User: A phenylalanine sits in a loop just past a strand near the N-terminus of my target, a bacterial aldehyde dehydrogenase family protein. How does my 86-residue minibinder meet it?

The target sequence is: MKLDDGIPAIPLWIDGHAWFSVFEEFIDIREADGSVNFRVPKCGVDEVGRAIASALDLQPTWGEETMQREALVAELGALLDQFAGDFAKLISRETGKAPESSREEVAQAVAALRGASCASGGGSVQIVCSNAENPLLSAVEGMVRAWTAGDTVVVLSDPRSPSVLFAFAELSARAEFPAGAYCLLHGDGSTQQALESALGS

The starting binder is: MKSLRKRLIKKFQKYFKENPDLSSSPESNYYFAIYNFLGGFGFGWTLDFLVGNPEEIKITKKILKDVGVSDEEIKELLEELKEEKK

In silico complex, binder last:
């Protein structure tokens, strides 16, 4: 894989910051016209292990701090609402969805975040897989379920629509989410299998 | 991808290759935010947002200069962003 041809690779999000993979395995994302506008890293066991370790390190504190967690999720919803137009444009560009459909997807994600009611406890790391059709909303629904239960998350993007979840990771940092609450990996079925194996072992 | 953005992406890619420890630093978020914006898969709001925050404008210009983007290329990028908002 040539990482010097001006075609960008979308970073991971681990330990509360961007993580740029220097590994040589990437998935090119080809448009209908044959062009490649971006790549995603194909994460393996090392990246999976880093993300899970980060999420596990935070999880006990995250689960116990119910009021702080609830405030953080609400703040993330407020920030997403503030930047909803920008997120909708990004979704439409990646998915080809009509602008109105992308705006509705963002609005539903905002409602899920703002409507979240957090419970005390939690004890695990959750794997959340997004889909290509609703890349933000599908992931946010899983993240809200995990965060409200006191769990931390490792999100696996769909390689057809990955960038909105990196933008959301940056937004979570602006909301001051602690490192480990949200981890983002990219890849394919082999990456998903590695995640499931690492957590089920 | 427009020719200017592709040239700037190459400068970032060279910088990342020469600075492999960048990912271990919180400052990496700004480098990758700009890189993602240039690639069209992150927030255009890194630069639009920076227009509304003078401190983030300074950080963005510093990073662009760090990776070897000229003042003229910065002006070209800002003009491109204005056209995209229309």
């Amino acid at each position: 894989m040539k990482l010097d041809d001006g075609i960008p690779a979308i970073p991971l999000w681990i330990d509360g910051h961007a993580w740029f993979s220097v590994f040589e395995e990437f998935i090119d994302i080809r448009e209908a016209d044959g062009s490649v506008n971006f790549r995603v890293p194909k994460c393996g066991v090392d990246e999976v292990g880093r993300a899970i370790a980060s999420a596990l390190d935070l999880q006990p504190t995250w689960g116990e701090e119910t009021m702080q967690r609830e405030a953080l999720v609400a703040e993330l919803g407020a920030l997403l609402d503030q930047f909803a137009g920008d997120f909708a444009k990004l979704i439409s560009r990646e998915t080809g969805k009509a602008p109105e459909s992308s705006r509705e997807e963002v609005a539903q994600a905002v409602a899920a975040l703002r409507g979240a009611s957090c419970a005390s406890g939690g004890g695990s790391v959750q794997i959340v897989c997004s889909n290509a059709e609703n890349p933000l909303l599908s992931a946010v629904e899983g993240m809200v379920r995990a965060w409200t239960a006191g769990d931390t998350v490792v999100v696996l993007s769909d390689p057809r629509s990955p960038s909105v979840l990196f933008a959301f990771a940056e937004l979570s940092a602006r909301a001051e989410f602690p490192a480990g609450a949200y981890c983002l990996l990219h890849g394919d079925g082999s990456t998903q299998q590695a995640l499931e194996s690492a957590l089920g072992s | 991808m427009k020719s200017l953005r592709k040239r700037l992406i190459k400068k970032f890619q060279k910088y990342f290759k020469e600075n492999p420890d960048l990912s271990s630093s919180p400052e990496s978020n700004y480098y990758f935010a700009i890189y993602n914006f240039l690639g069209g898969f992150g927030f255009g709001w890194t630069l639009d947002f920076l227009v509304g925050n003078p401190e983030e404008i300074k950080i963005t210009k510093k990073i662009l200069k760090d990776v070897g983007v000229s003042d003229e290329e910065i002006k070209e990028l800002l003009e491109e962003l204005k056209e995209e908002k229309k």

Expert: All structures and binding effects here are computed, not measured. That residue is target Phe20, and binder Phe16, Phe32 and Tyr35 gather around it. Elsewhere, a binder loop carrying Phe41 and Phe43 reaches the target's helices. Each step modifies the parent, meaning the best design so far.

User: Tell me what I9R, F32K and E56H together do to affinity for the target.

Expert: They lower predicted affinity. In the parent, binder Ile9 rests on target Gly6 and Pro8, Phe32 covers target Pro11, Ala18 and Phe20, and Glu56 forms a salt bridge with target Arg174. The variant cannot be placed reliably. Charges probably suit those nonpolar surfaces poorly, but no single replacement can be blamed.

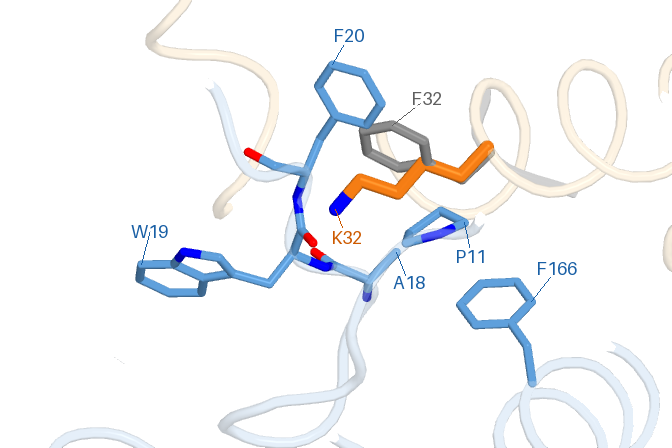
F32K, overlaid on the parent's pose, with the old side chain gray, the new one orange, and target residues including Pro11, Ala18 and Phe20 blue. Only one of the repeated predictions is pictured each time, with dashes for its possible hydrogen bonds; only those that persist from model to model count as bonds in the text.

User: Does F41I reduce binding to the target?

Expert: No, predicted binding holds, and the parent stays. Binder Phe41 contacts target Pro8, Ile10, Phe38 and Ser163, its backbone hydrogen bonding to the serine. Isoleucine keeps Ile10 and Phe38 and adds target Phe166, apparently an even trade.

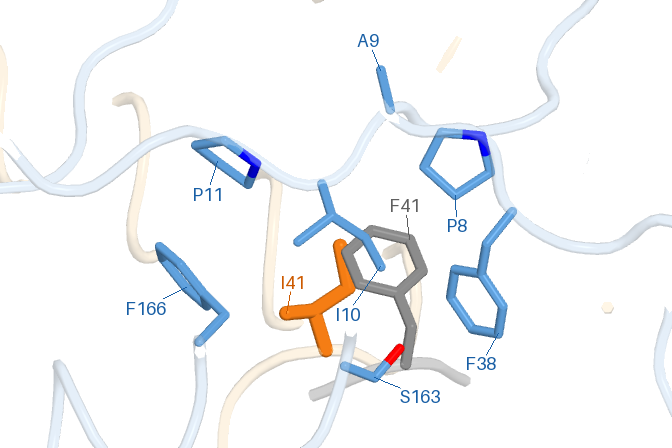
F41I beside target Ile10, Phe38, Ser163 and Phe166.

User: What is the expected affinity change for the I9N variant?

Expert: A decrease. Binder Ile9 lies against target Gly6 and Pro8, whereas asparagine gives no dependable bound model. A polar amide is probably a poor substitute for hydrocarbon against a proline ring.

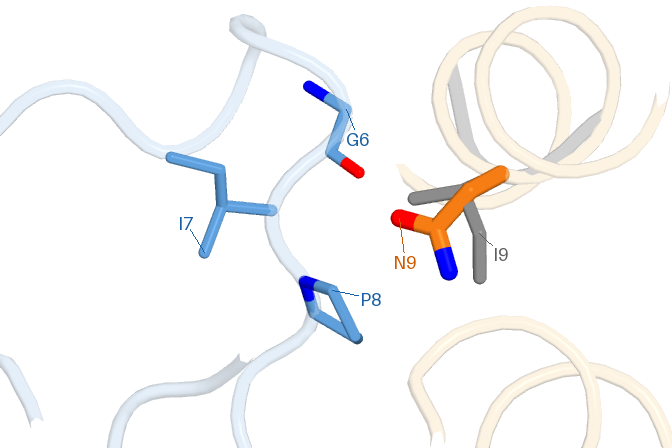
I9N, overlaid on the parent's pose, with target Gly6, Ile7 and Pro8.

User: Tell me what Y35L does to affinity.

Expert: It lowers it, by prediction. Binder Tyr35 touches target Pro8 and Phe20 and hydrogen bonds to the backbone of target Ala9. The variant's placement is uncertain, but leucine lacks both ring and hydroxyl, so hydrophobicity alone seems insufficient.

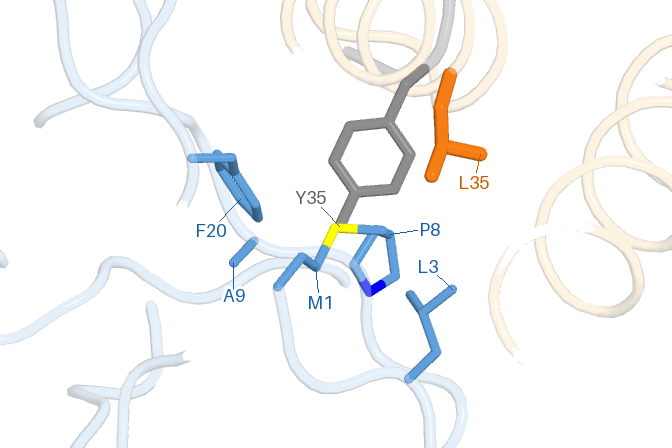
Y35L with target Pro8, Ala9 and Phe20.

User: Does Y35T reduce binding?

Expert: Yes, it is predicted to, again without a trustworthy pose. Threonine has a hydroxyl, but is probably too short to reach target Ala9 or cover Pro8 and Phe20 as tyrosine does. The starting design remains the parent.

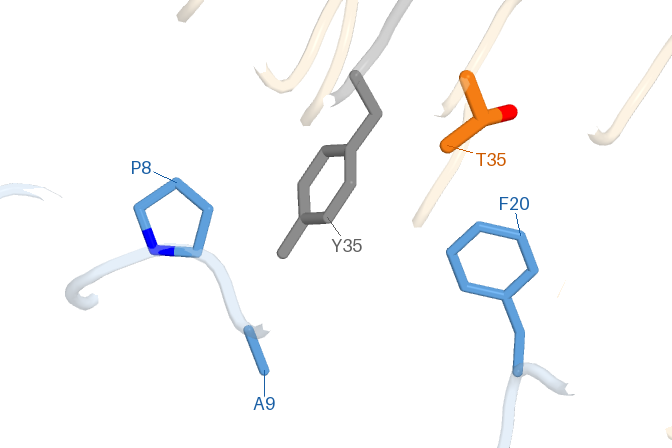
Y35T near target Pro8, Ala9 and Phe20.

User: What affinity change is expected for N36L?

Expert: A large increase, and this becomes the parent. Binder Asn36 touches target Pro11 and Phe166. Leucine keeps both and adds target Ile10 and Phe38, while binder Phe41 shifts from target Pro8 toward Phe166 and Ala167. The pocket is nonpolar, so exchanging an amide for a similarly sized hydrocarbon plausibly improves packing and avoids burying unpaired polar atoms.

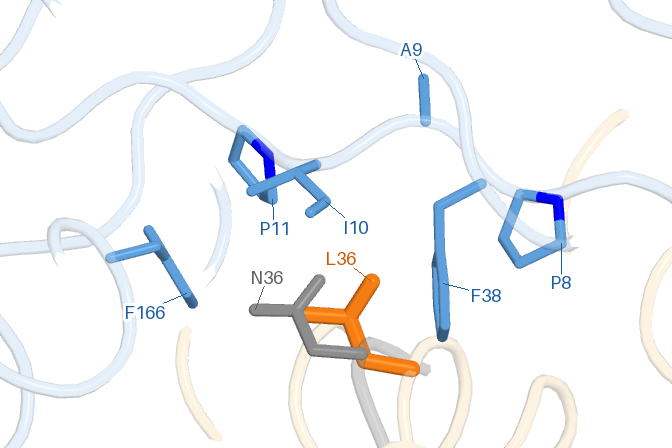
N36L among target Ile10, Pro11, Phe38 and Phe166.

User: Tell me what Q13N, S23A and D48E do to affinity.

Expert: They raise predicted affinity, and all three are carried forward. Binder Gln13 hydrogen bonds to the target backbone at Asp5, Gly6 and Ile7; the shorter Asn13 bonds at Leu3 instead. Binder Ala23 loses serine's contact with target Trp19 but stays against Phe20, bonding backbone to backbone. Neither acid at binder position 48 has a lasting target contact. The credit cannot be divided among them.

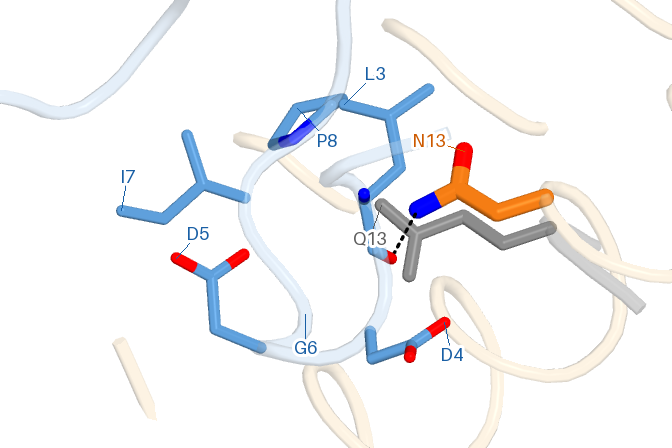
Q13N alongside the target stretch from Leu3 to Pro8.

User: Does W45P reduce binding?

Expert: No, modelled binding holds, and the parent is kept. Binder Trp45 has no persistent target contact in this parent. Proline reaches target Phe83, but binder Leu36 loses target Phe38, among other shifts that may cancel out.

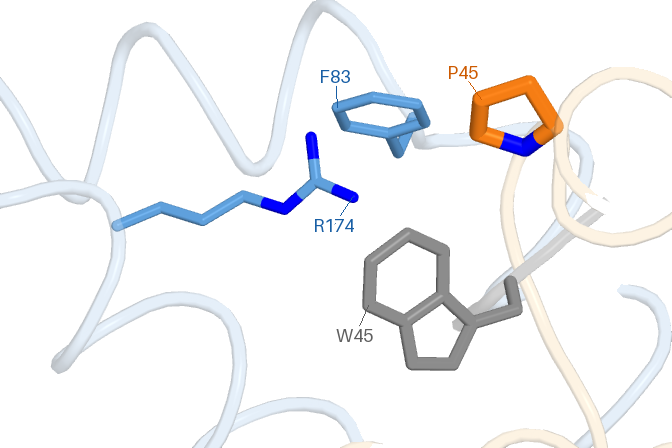
W45P with target Phe83 and Arg174, the parent overlaid on the new pose.

User: What is the expected affinity change for I9V, G44R and F49D together?

Expert: None to speak of, so none is adopted. Binder Val9 keeps target Gly6 and Pro8 and adds Ile7. Binder Gly44 only grazes target Glu170 and Arg174, while the backbone of Arg44 bonds to target Asp86. Binder Asp49 forms a salt bridge with target Arg174, where Phe49 has no stable partner. These added contacts bring no net gain.

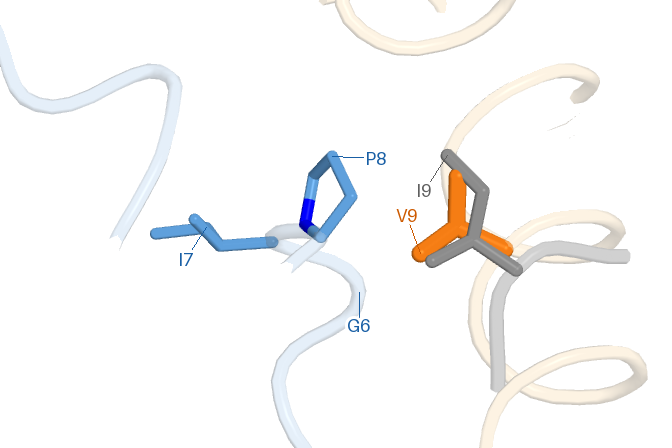
I9V with target Gly6, Ile7 and Pro8.

User: Tell me what F32I does to affinity.

Expert: It sharply lowers predicted affinity. Both residues touch target Pro11, Ala18 and Phe20, so their partners alone do not explain it. The broad ring may cover this surface better than a branched chain, and nearby binder Asn29 also loses target His17.

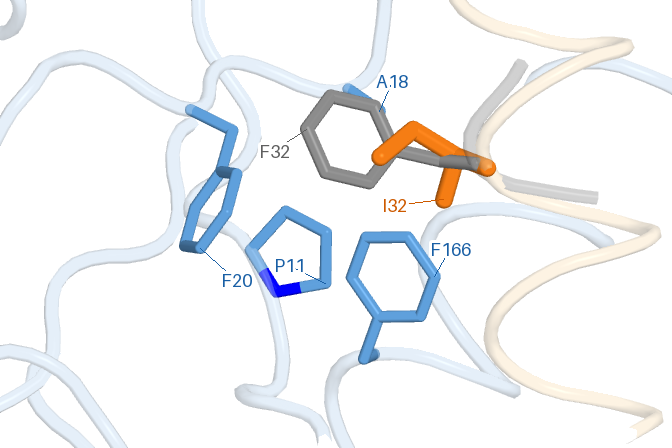
F32I against target Pro11, Ala18 and Phe20.

User: Do P20E, Y35F and G42Q reduce binding?

Expert: Yes, computed binding falls greatly. Binder Glu20 keeps proline's contact with target Val22, and Gln42 loses glycine's faint touch on target Asp86. Binder Phe35 retains target Pro8 but lacks the hydroxyl that bonds to Ala9. That lost bond is a plausible cause, though it is not isolated here.

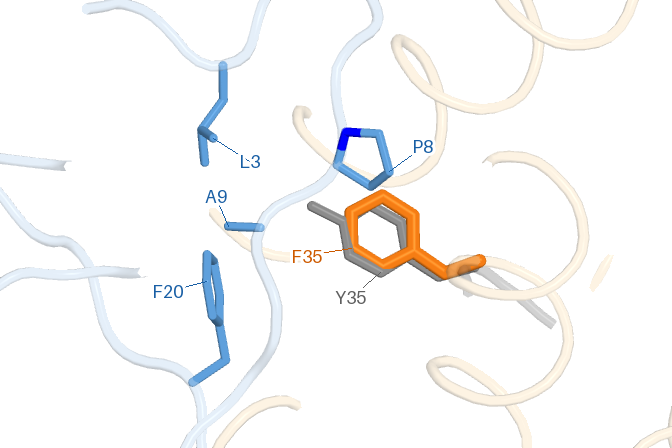
Y35F beside target Leu3, Pro8, Ala9 and Phe20.

User: What affinity change is expected for F41E?

Expert: Essentially none, and the parent stands. Binder Phe41 contacts target Ile10, Phe38, Ser163 and Phe166. Glutamate leaves these for target Lys89, keeping the backbone hydrogen bond to target Arg93. Nearby positive charge may offset the lost packing; either way, the ring appears dispensable.

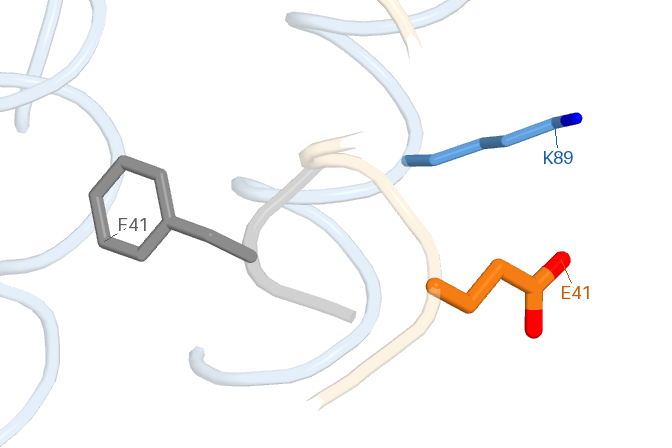
F41E with target Lys89, the parent overlaid on the new pose.

User: Tell me what I9V alone does to affinity.

Expert: It lowers it, in the prediction. Valine again adds target Ile7 to isoleucine's Gly6 and Pro8, so the local contacts do not explain the drop. The shorter chain may fit less snugly, and G44R or F49D may compensate in the earlier combination.

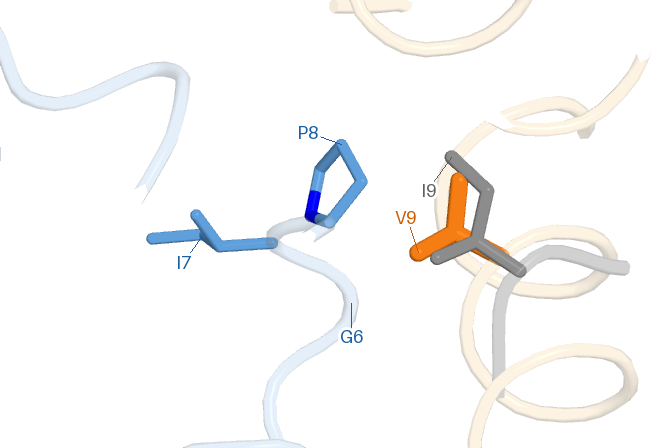
I9V next to target Gly6, Ile7 and Pro8.

User: Do P20M, P26Q and N29Q reduce binding?

Expert: Yes, predicted binding drops steeply. Binder position 20 moves from target Val22 to Ser21, and Gln26 only brushes target His17, on which Pro26 rests. Binder Gln29 meets target Trp13, giving up asparagine's His17 contact and its bond to the Ala18 backbone. A looser fit along this strand could be responsible, as could losing the rigid prolines.

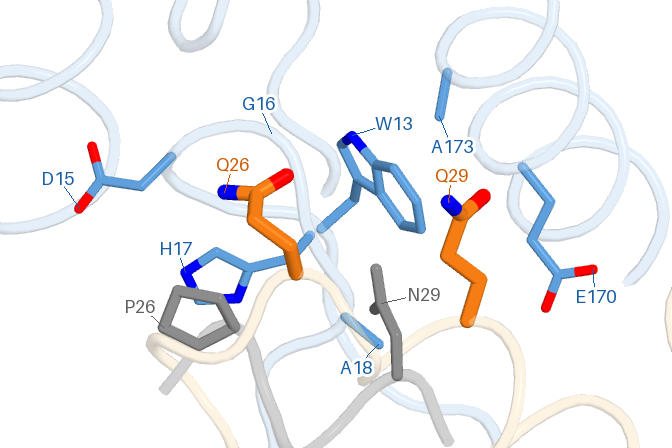
N29Q and P26Q with target Trp13, His17 and Ala18.

User: What is the expected affinity change for A23T?

Expert: A large decrease. Binder Ala23 sits against target Phe20 with their backbones hydrogen bonded, while threonine yields no reliable arrangement. Since serine and alanine both fit, threonine's branch probably crowds this close approach.

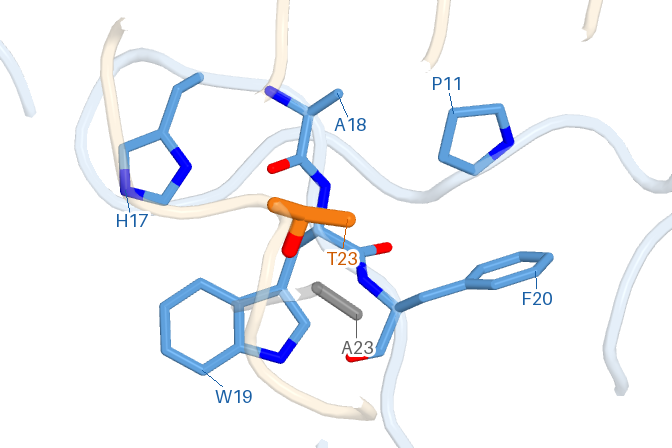
A23T, overlaid on the parent's pose, with target Ala18, Trp19 and Phe20.

User: Tell me what L36F does to affinity.

Expert: It greatly lowers modelled affinity. Phenylalanine keeps leucine's contacts with target Pro11, Phe38 and Phe166 and adds Ile10. However, binder Ser25 and Asn29 lose target His17, and binder Ser28 loses its bond to target Ala18. The larger ring may wedge the binder away from that strand.

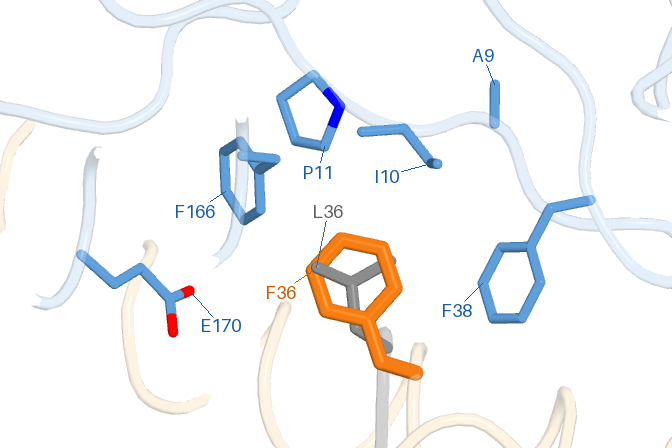
L36F among target Ile10, Pro11, Phe38 and Phe166.

User: Do M1T, G40L and G42K reduce binding?

Expert: Yes, a large loss is predicted. Binder Thr1 and Lys42 lose the marginal contacts of their predecessors. Binder Leu40 reaches target Ile10, Phe38 and Arg93, where glycine hardly engages, but binder Leu36 and Phe41 both lose Phe38. Leucine may displace its neighbours, or the loop may need glycine's flexibility; this step cannot separate the causes.

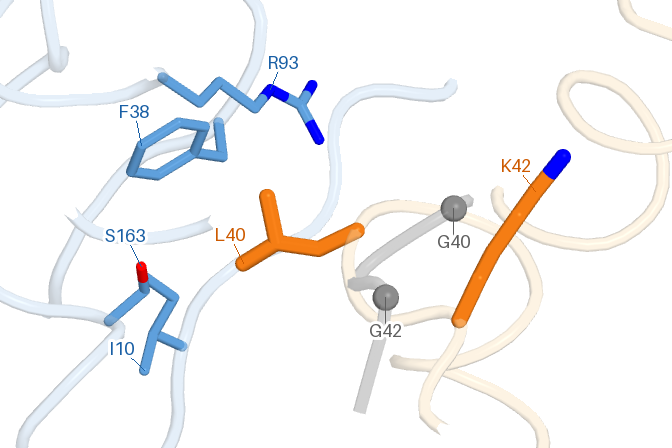
G40L and G42K with target Ile10, Phe38, Arg93 and Ser163.

User: Which design is best overall?

Expert: The one carrying Q13N, S23A, N36L and D48E. It is predicted to bind far better than the start, with a confidently modelled interface.

Its sequence is: MKSLRKRLIKKFNKYFKENPDLASSPESNYYFAIYLFLGGFGFGWTLEFLVGNPEEIKITKKILKDVGVSDEEIKELLEELKEEKK

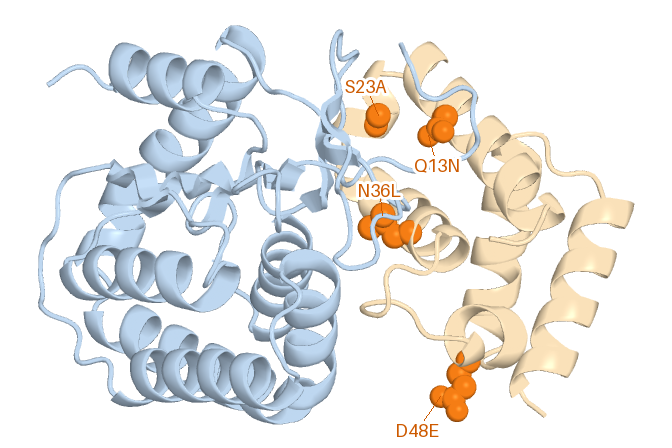
The final complex, with the target pale blue, the binder pale orange, and side chains that differ from the start as orange spheres.

User: What does this target want from a binder?

Expert: The predictions favor closely sized nonpolar side chains, together with hydrogen bonds to the target's N-terminal backbone. At binder position 36 they favor leucine against target Pro11, Phe38 and Phe166, over polar asparagine or bulky phenylalanine. They also favor binder Phe32 over target Pro11, Ala18 and Phe20, binder Tyr35 on target Pro8 and bonded to Ala9, and binder Ile9 on target Gly6 and Pro8.

Binder position 23 does best small and unbranched. Binder Asn13, Pro26, Asn29 and the glycines at 40 and 42 look worth keeping, though that evidence comes from combined replacements, while positions 41 and 45 tolerate very different side chains. The predictions argue against shrinking the residues at 9, 32 and 35, putting polar groups at 9 or 36, and adding bulk that gains local contacts at the expense of those along target His17 to Phe20.